Client: My target is an acyl carrier protein from Enterobacterales, and my binder is a nanobody. How does the starting design sit?

Target: MDEVKDKVVGILVGNFGLNEEKVKENNDLESLGVDSIITIEIQLDLERAFNIKIPDGDILTNFTVLDISTYIKNKG

Starting nanobody: QVQLQESGGGLVQAGGSLRLSCAASAAISRIYALGWYRQAPGKERAAAAAAIDGYPPIAADSVKGRFTISRDNAKNTVYLQMNSLKPEDTAVYYCAARLSRRNLGLYWGQGTQVTVSS

A model of the two together, with the target as the first chain:
Amino acid sequence: MDEVKDKVVGILVGNFGLNEEKVKENNDLESLGVDSIITIEIQLDLERAFNIKIPDGDILTNFTVLDISTYIKNKG
Amino acid sequence: QVQLQESGGGLVQAGGSLRLSCAASAAISRIYALGWYRQAPGKERAAAAAAIDGYPPIAADSVKGRFTISRDNAKNTVYLQMNSLKPEDTAVYYCAARLSRRNLGLYWGQGTQVTVSS
Repeated sequence: MDEVKDKVVGILVGNFGLNEEKVKENNDLESLGVDSIITIEIQLDLERAFNIKIPDGDILTNFTVLDISTYIKNKG
Repeated sequence: QVQLQESGGGLVQAGGSLRLSCAASAAISRIYALGWYRQAPGKERAAAAAAIDGYPPIAADSVKGRFTISRDNAKNTVYLQMNSLKPEDTAVYYCAARLSRRNLGLYWGQGTQVTVSS
């Protein structure tokens, strides 16, 4: 059970309306319609949800949900 | 639906300043995000700055400290103050609006040309 990944999926789908199947299939953020400004929104939501700090630009548009999950786990 | 109209573009020497304006047909207090994108010749359109409800102002690294985005809700207008302009800032600048957080679709203005000479 990957609780970090599940929480990230919930944020991407629930908060941003991204397609759940494409997120779970590890499509990158750019292919889901996320640009560099939206990645900052995502970073701020992740900071709040996981109580961490994410410098602007650390999460890139070529990240997948697995890349984001790995990033968060390494912060923690 | 929202219509956006940019103004304020033009020719400016390097080191100079310009202020772009974007007038919206709907109350911008009801728009989730308003931003500025730019497209330089031969390049893809890229985000420059955004004002997002509930977030501090956002700016791309290439323009941080030089570009400032602001809203005037009474005038239904968003502004981009561009200082210390460089030739690489030459682009068509587009205003864009996102009506809700869960819909990533953007409404686009027609664009305004900014040209920075060396």

Consultant: However plausible they look, all structures and binding outcomes here are computed, not measured. Numbering is sequential along each chain, not an antibody scheme.

The nanobody covers a patch of target helices and loops. Its CDR3 reaches target residues 13 to 18 and forms salt bridges with Glu41 and Asp45. CDR2 lies against the target helix carrying Ile37, Ile40 and Leu44. CDR1 hydrogen-bonds to target Glu41, and framework Tyr37 to target Asp35.

Client: Binder Arg101, in CDR3, rests against target Asn15 and forms a salt bridge with Asp45. Is the R101Y variant worse at binding than the baseline, our starting design?

Consultant: Yes, it is predicted to be worse. No reliable pose emerges. Tyrosine can hydrogen-bond, but probably cannot replace a positive charge beside Asp45.

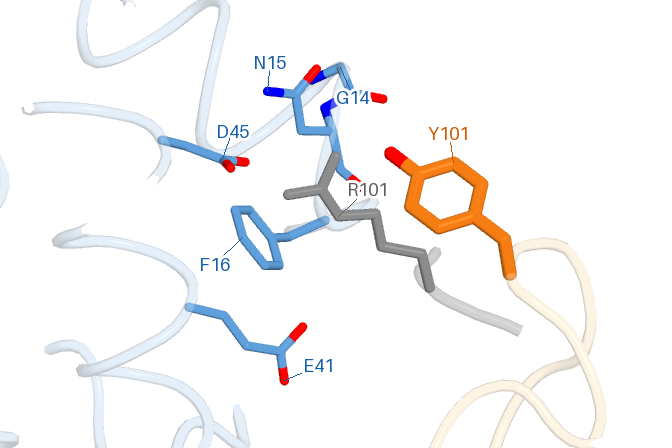
R101Y, laid onto the earlier pose near target Asn15 and Asp45, with the old side chain gray, the new one orange and target residues blue. In every panel, a dashed line is a polar contact in that particular model; the text goes by what most predictions agree on, which may be fewer bonds.

Client: If you tried R101F at that same Asp45 partner, what would you anticipate?

Consultant: A large predicted decline, with the placement uncertain. Phenylalanine offers the target's carboxylate neither a charge nor a hydrogen bond, which may explain the severity.

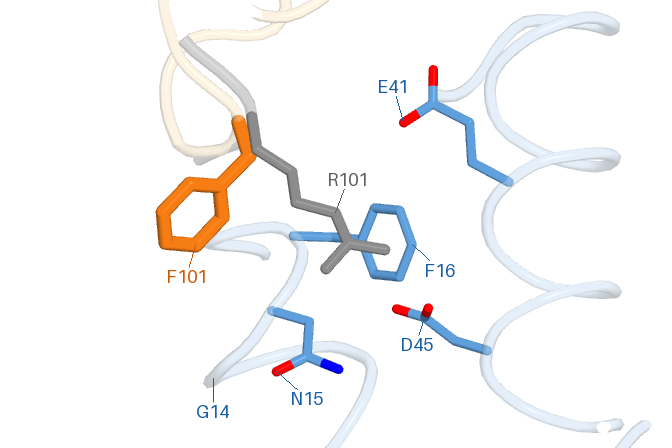
R101F with target Asn15, Phe16 and Asp45.

Client: Binder Arg98, also in CDR3, lies against target Ile38 and pairs with Glu41. Can I order R98K without worrying about losing binding?

Consultant: No, predicted binding drops, and the variant has no convincing pose. Lysine keeps the charge, so arginine's reach or its flat, hydrogen-bonding guanidinium group seems to matter here.

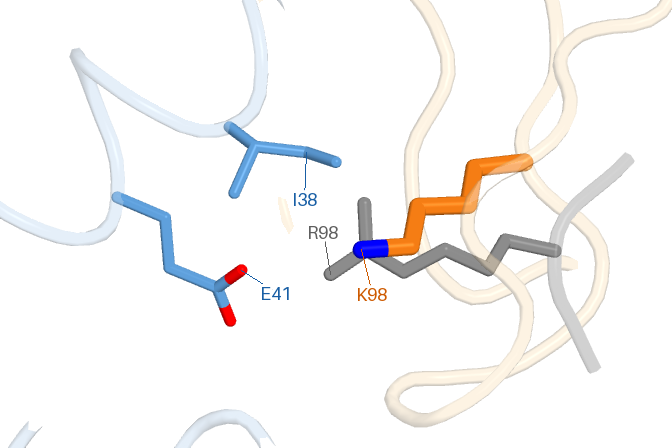
R98K with target Ile38 and Glu41.

Client: Is R101N, replacing the arginine that touches target Asn15 and Asp45, worse than the baseline?

Consultant: Yes, worse in the prediction, and without a dependable pose. Asparagine is polar but short and neutral, so polarity alone apparently cannot stand in for the salt bridge.

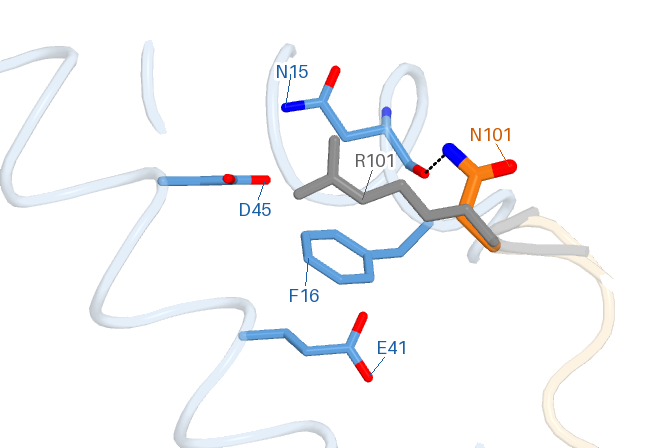
R101N with target Asn15, Phe16 and Asp45.

Client: What would you anticipate from R98L, given that arginine's contacts with target Ile38 and Glu41?

Consultant: A large decline in predicted binding, with no clear placement. Leucine might suit Ile38, but it would leave Glu41 without its charged partner, plausibly why it fares worse than lysine.

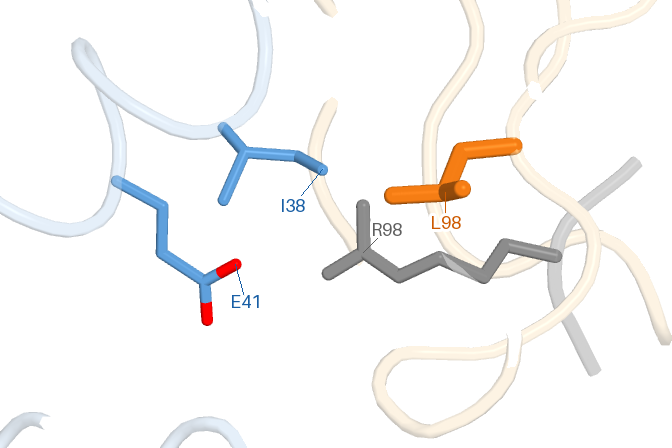
R98L with target Ile38 and Glu41.

Client: Binder Arg102, in CDR3, hydrogen-bonds to the backbone of target Val13 and Gly14 and touches Phe16 and Gly17. Is R102Y safe to order?

Consultant: No, binding is expected to drop. The pose is unresolved, but arginine can donate hydrogen bonds to several backbone carbonyls at once, which a single tyrosine hydroxyl is unlikely to match.

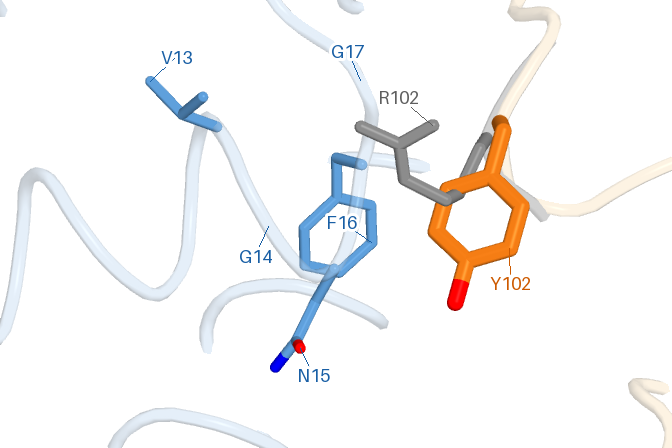
R102Y with target residues Val13 through Gly17.

Client: Binder Tyr55, in CDR2, lies against target Glu41 and Leu44 and hydrogen-bonds to Asp45. Is Y55L worse than the baseline?

Consultant: No, it is predicted to be better, and it becomes the baseline. Leu55 retains only the Leu44 contact, and binder Lys64 loses its salt bridge with target Asp56. Leucine may fit that hydrophobic neighbor more comfortably, though the contacts alone do not explain the gain.

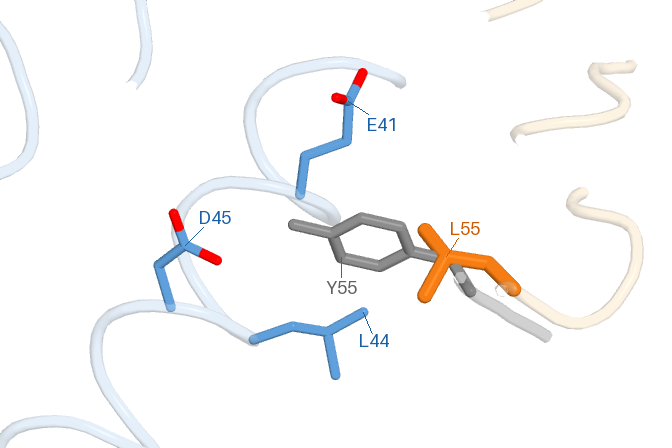
Y55L with target Glu41, Leu44 and Asp45.

Client: Binder Tyr32, in CDR1, rests against target Glu41 and hydrogen-bonds to it. What would you expect from Y32K?

Consultant: A predicted decline. Lys32 only grazes Glu41, and binder Arg102 loses contact with target Gly17. An opposite charge looks attractive, but the rigid ring probably gives support that a flexible chain cannot.

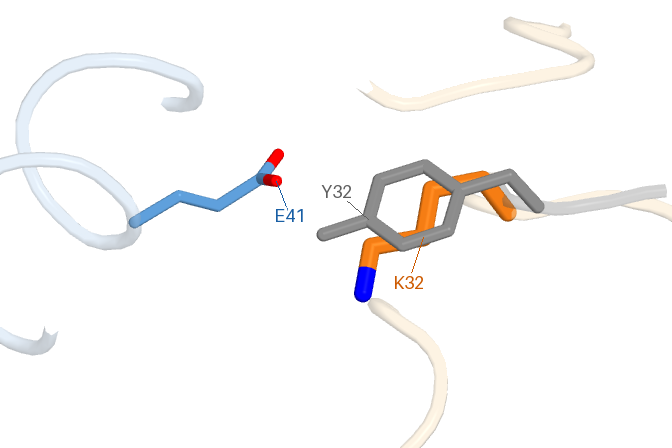
Y32K with target Glu41.

Client: Binder Ile52, in CDR2, now touches target Ile37 and Glu41. Can I order I52L without losing binding?

Consultant: No, modelled binding falls. Leu52 keeps Glu41, but both it and binder Ile58 lose target Ile37. The Lys64 salt bridge to target Asp56 returns, apparently without compensating. Isoleucine's branch near the backbone seems to fit this spot better.

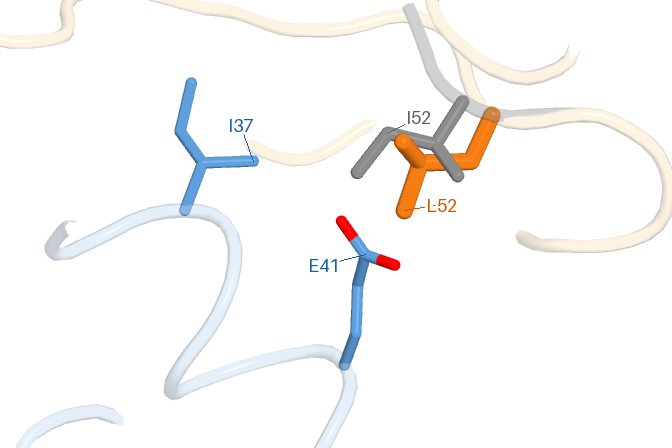
I52L with target Ile37 and Glu41.

Client: Binder Leu106, in CDR3, has no consistent contact with the target. Is L106Y worse than the baseline?

Consultant: No, it comes out better in the prediction, so the baseline becomes Y55L/L106Y. Tyr106 lies against target Asp35 and hydrogen-bonds to it, while binder Arg102 picks up contact with target Phe16. The longer side chain and its hydroxyl likely put an idle position to work.

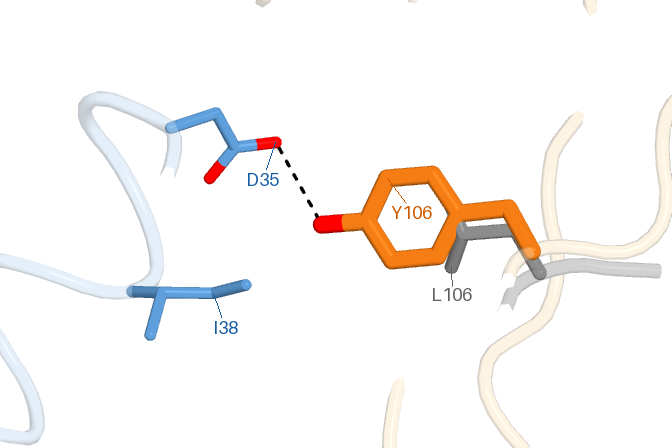
L106Y with target Asp35 and Ile38.

Client: In this baseline, binder Arg101 touches target Phe16, pairs with Asp45 and sits near the target's positive Arg48. What would you anticipate from R101K?

Consultant: A predicted improvement, making Y55L/R101K/L106Y the baseline. Lys101 keeps the Phe16 contact and the salt bridge, and the close approach to Arg48 disappears. Unlike the neutral replacements, it preserves the attraction, while probably easing a repulsion.

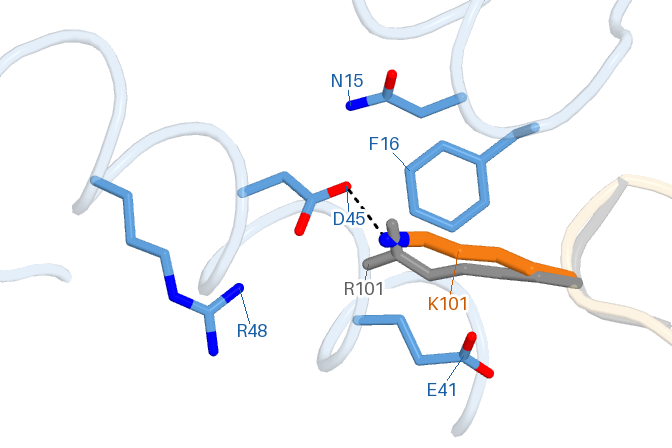
R101K with target Phe16, Asp45 and Arg48.

Client: Binder Leu104, in CDR3, nestles among target Leu18, Gly33, Val34 and Ile38. Can I order L104Y without worry?

Consultant: No, predicted binding drops sharply, and no trustworthy pose remains. This largely hydrophobic hollow is probably too tight for a ring with a polar tip.

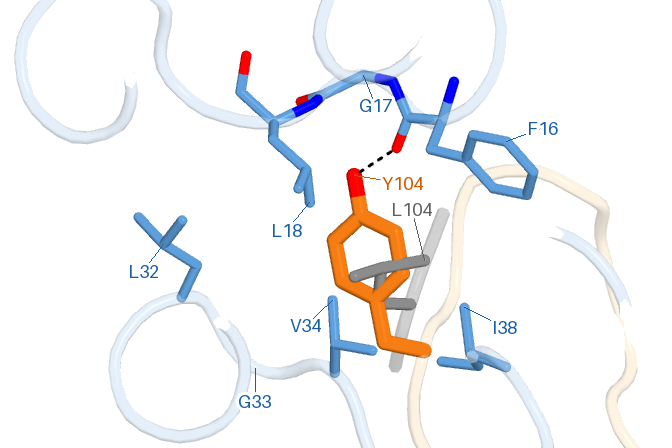
L104Y with target Leu18, Gly33, Val34 and Ile38.

Client: Binder Asp53, in CDR2, makes no lasting target contact. Is D53T worse than the baseline?

Consultant: No, they are predicted to be comparable, and the baseline keeps Asp53. Threonine makes no lasting contact either, so removing this negative charge seems to matter little.

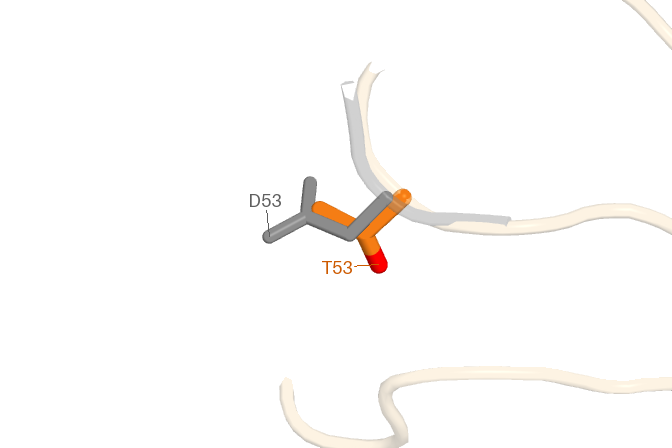
D53T, with no target residue close enough to be drawn.

Client: Binder Lys101 touches target Phe16 and pairs with Asp45. If you tried K101W, what would you expect?

Consultant: A large predicted decline, with no secure pose. Tryptophan could in principle stack against Phe16, but as with the other neutral residues here, losing the charge beside Asp45 is the likely problem.

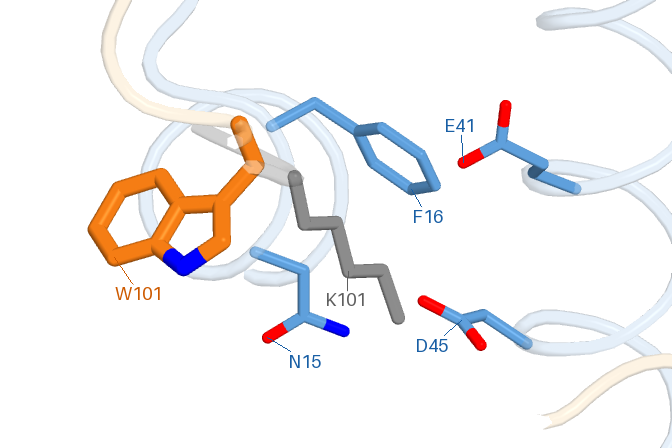
K101W, laid onto the earlier pose, with target Phe16 and Asp45.

Client: Can I safely order Y32R, replacing the tyrosine that leans on and hydrogen-bonds to target Glu41?

Consultant: No, binding is expected to drop, even though Arg32 forms a salt bridge with Glu41. Together with the lysine result, this suggests the ring's packing is worth more than extra charge, perhaps because binder Arg98 already pairs with that glutamate.

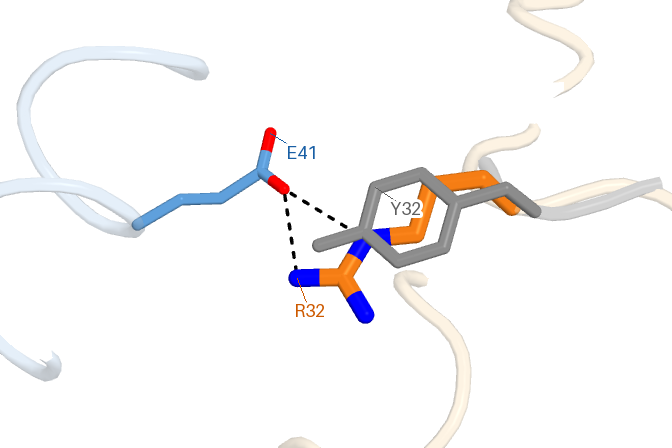
Y32R with target Glu41.

Client: Binder Arg102 still bonds to the backbone of target Val13 and Gly14 and touches Phe16. Is R102F worse than the baseline?

Consultant: Yes, it is predicted to be worse. Phe102 settles against target Gly14 and Gly17, and binder Tyr106 gains contact with target Ile38. The backbone hydrogen bonds are gone, though, and the new packing apparently cannot repay them.

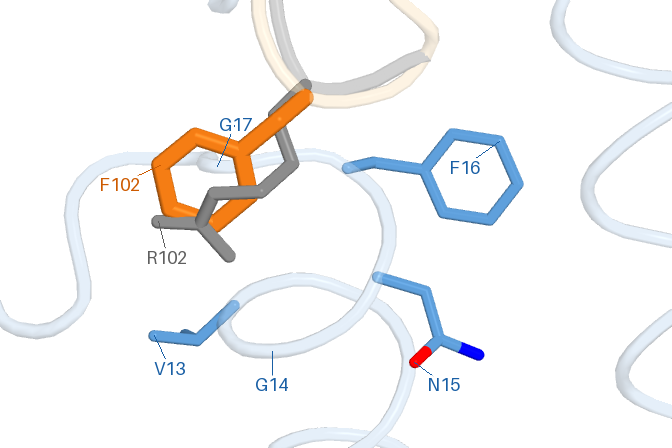
R102F with target residues Val13 through Gly17.

Client: What would you anticipate from L104G, at the leucine contacting target Leu18, Gly33, Val34 and Ile38?

Consultant: A large decline in modelled binding, with the pose left uncertain. Glycine would empty the hollow and may loosen CDR3. Since tyrosine also fares badly, the site seems to need a hydrophobic side chain of about leucine's size.

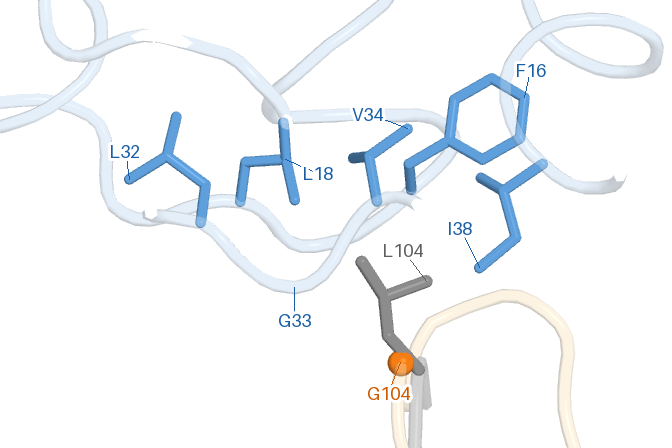
L104G, laid onto the earlier pose, with target Leu18, Gly33, Val34 and Ile38.

Client: Can I order R102Y on the current baseline, where the arginine engages target Val13, Gly14 and Phe16?

Consultant: No, predicted binding drops steeply. Tyr102 only brushes target Gly14 through Gly17 and makes none of the backbone hydrogen bonds. Both aromatic replacements point to those bonds as the arginine's main contribution.

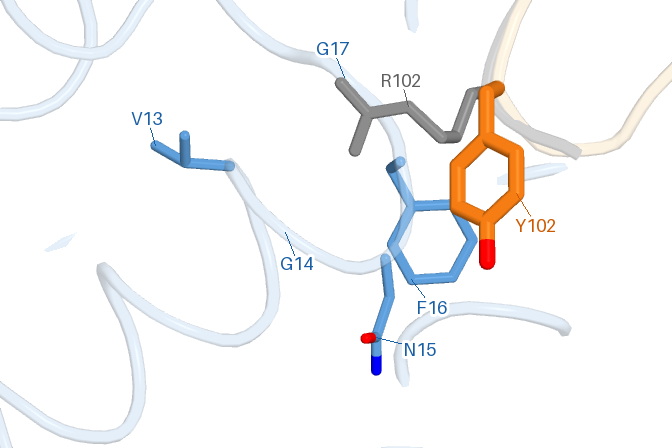
R102Y with target residues Val13 through Gly17.

Client: Binder Ile52 still contacts target Ile37 and Glu41. Is I52L worse on this baseline?

Consultant: Yes, far worse in the prediction. Leu52 again keeps Glu41 and loses Ile37, reinforcing the idea that side-chain shape matters here. The contacts do not show why the penalty is larger in this background.

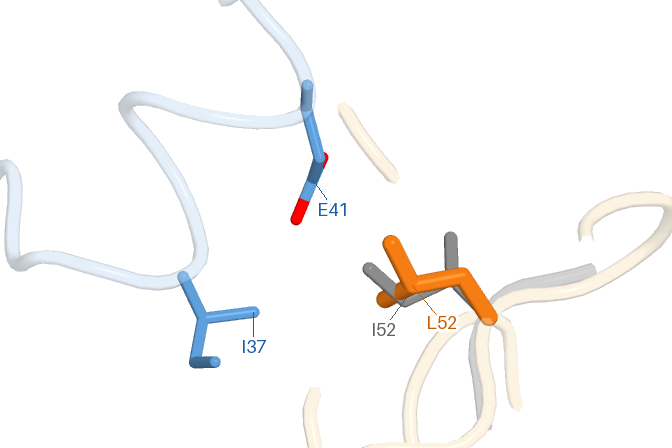
I52L with target Ile37 and Glu41.

Client: Which design is best overall?

Consultant: Y55L/R101K/L106Y. It is predicted to bind far better than the start, with moderate confidence in its modelled interface.

Final nanobody: QVQLQESGGGLVQAGGSLRLSCAASAAISRIYALGWYRQAPGKERAAAAAAIDGLPPIAADSVKGRFTISRDNAKNTVYLQMNSLKPEDTAVYYCAARLSKRNLGYYWGQGTQVTVSS

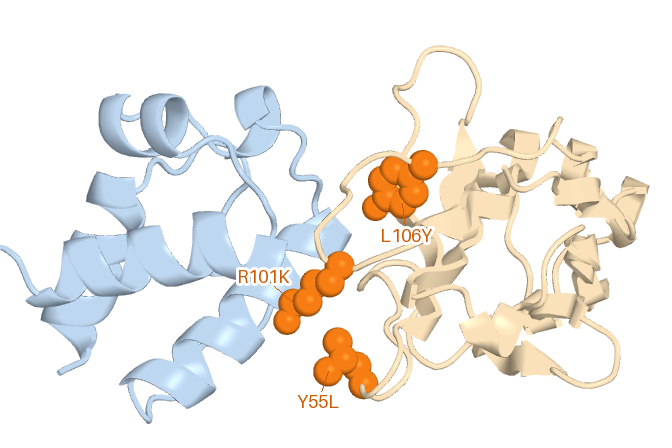
The whole final complex, with the target pale blue, the binder pale orange and the side chains that differ from the start as orange spheres.

Client: What does this target want from a binder?

Consultant: The predictions favor closely fitted hydrophobic side chains alongside well-placed polar partners. Binder Leu104 fills the hollow by target Leu18 and Val34, and Leu55 meets target Leu44. Binder Ile52 covers target Ile37, together with Ala47, Ala50 and Ile58, which were not varied.

Among polar contacts, they favor binder Arg98 and Tyr32 at target Glu41, Lys101 at target Asp45, and Arg102 at the backbone of target Val13 and Gly14. Binder Tyr106 joins Tyr37 in hydrogen-bonding to target Asp35.

They disfavor neutral residues at binder position 101, aromatics at 102, tyrosine or glycine at 104, and positive charge in place of Tyr32. Leucine at 98 fares badly, and even the conservative R98K and I52L reduce predicted binding, so shape appears to count as much as chemical class.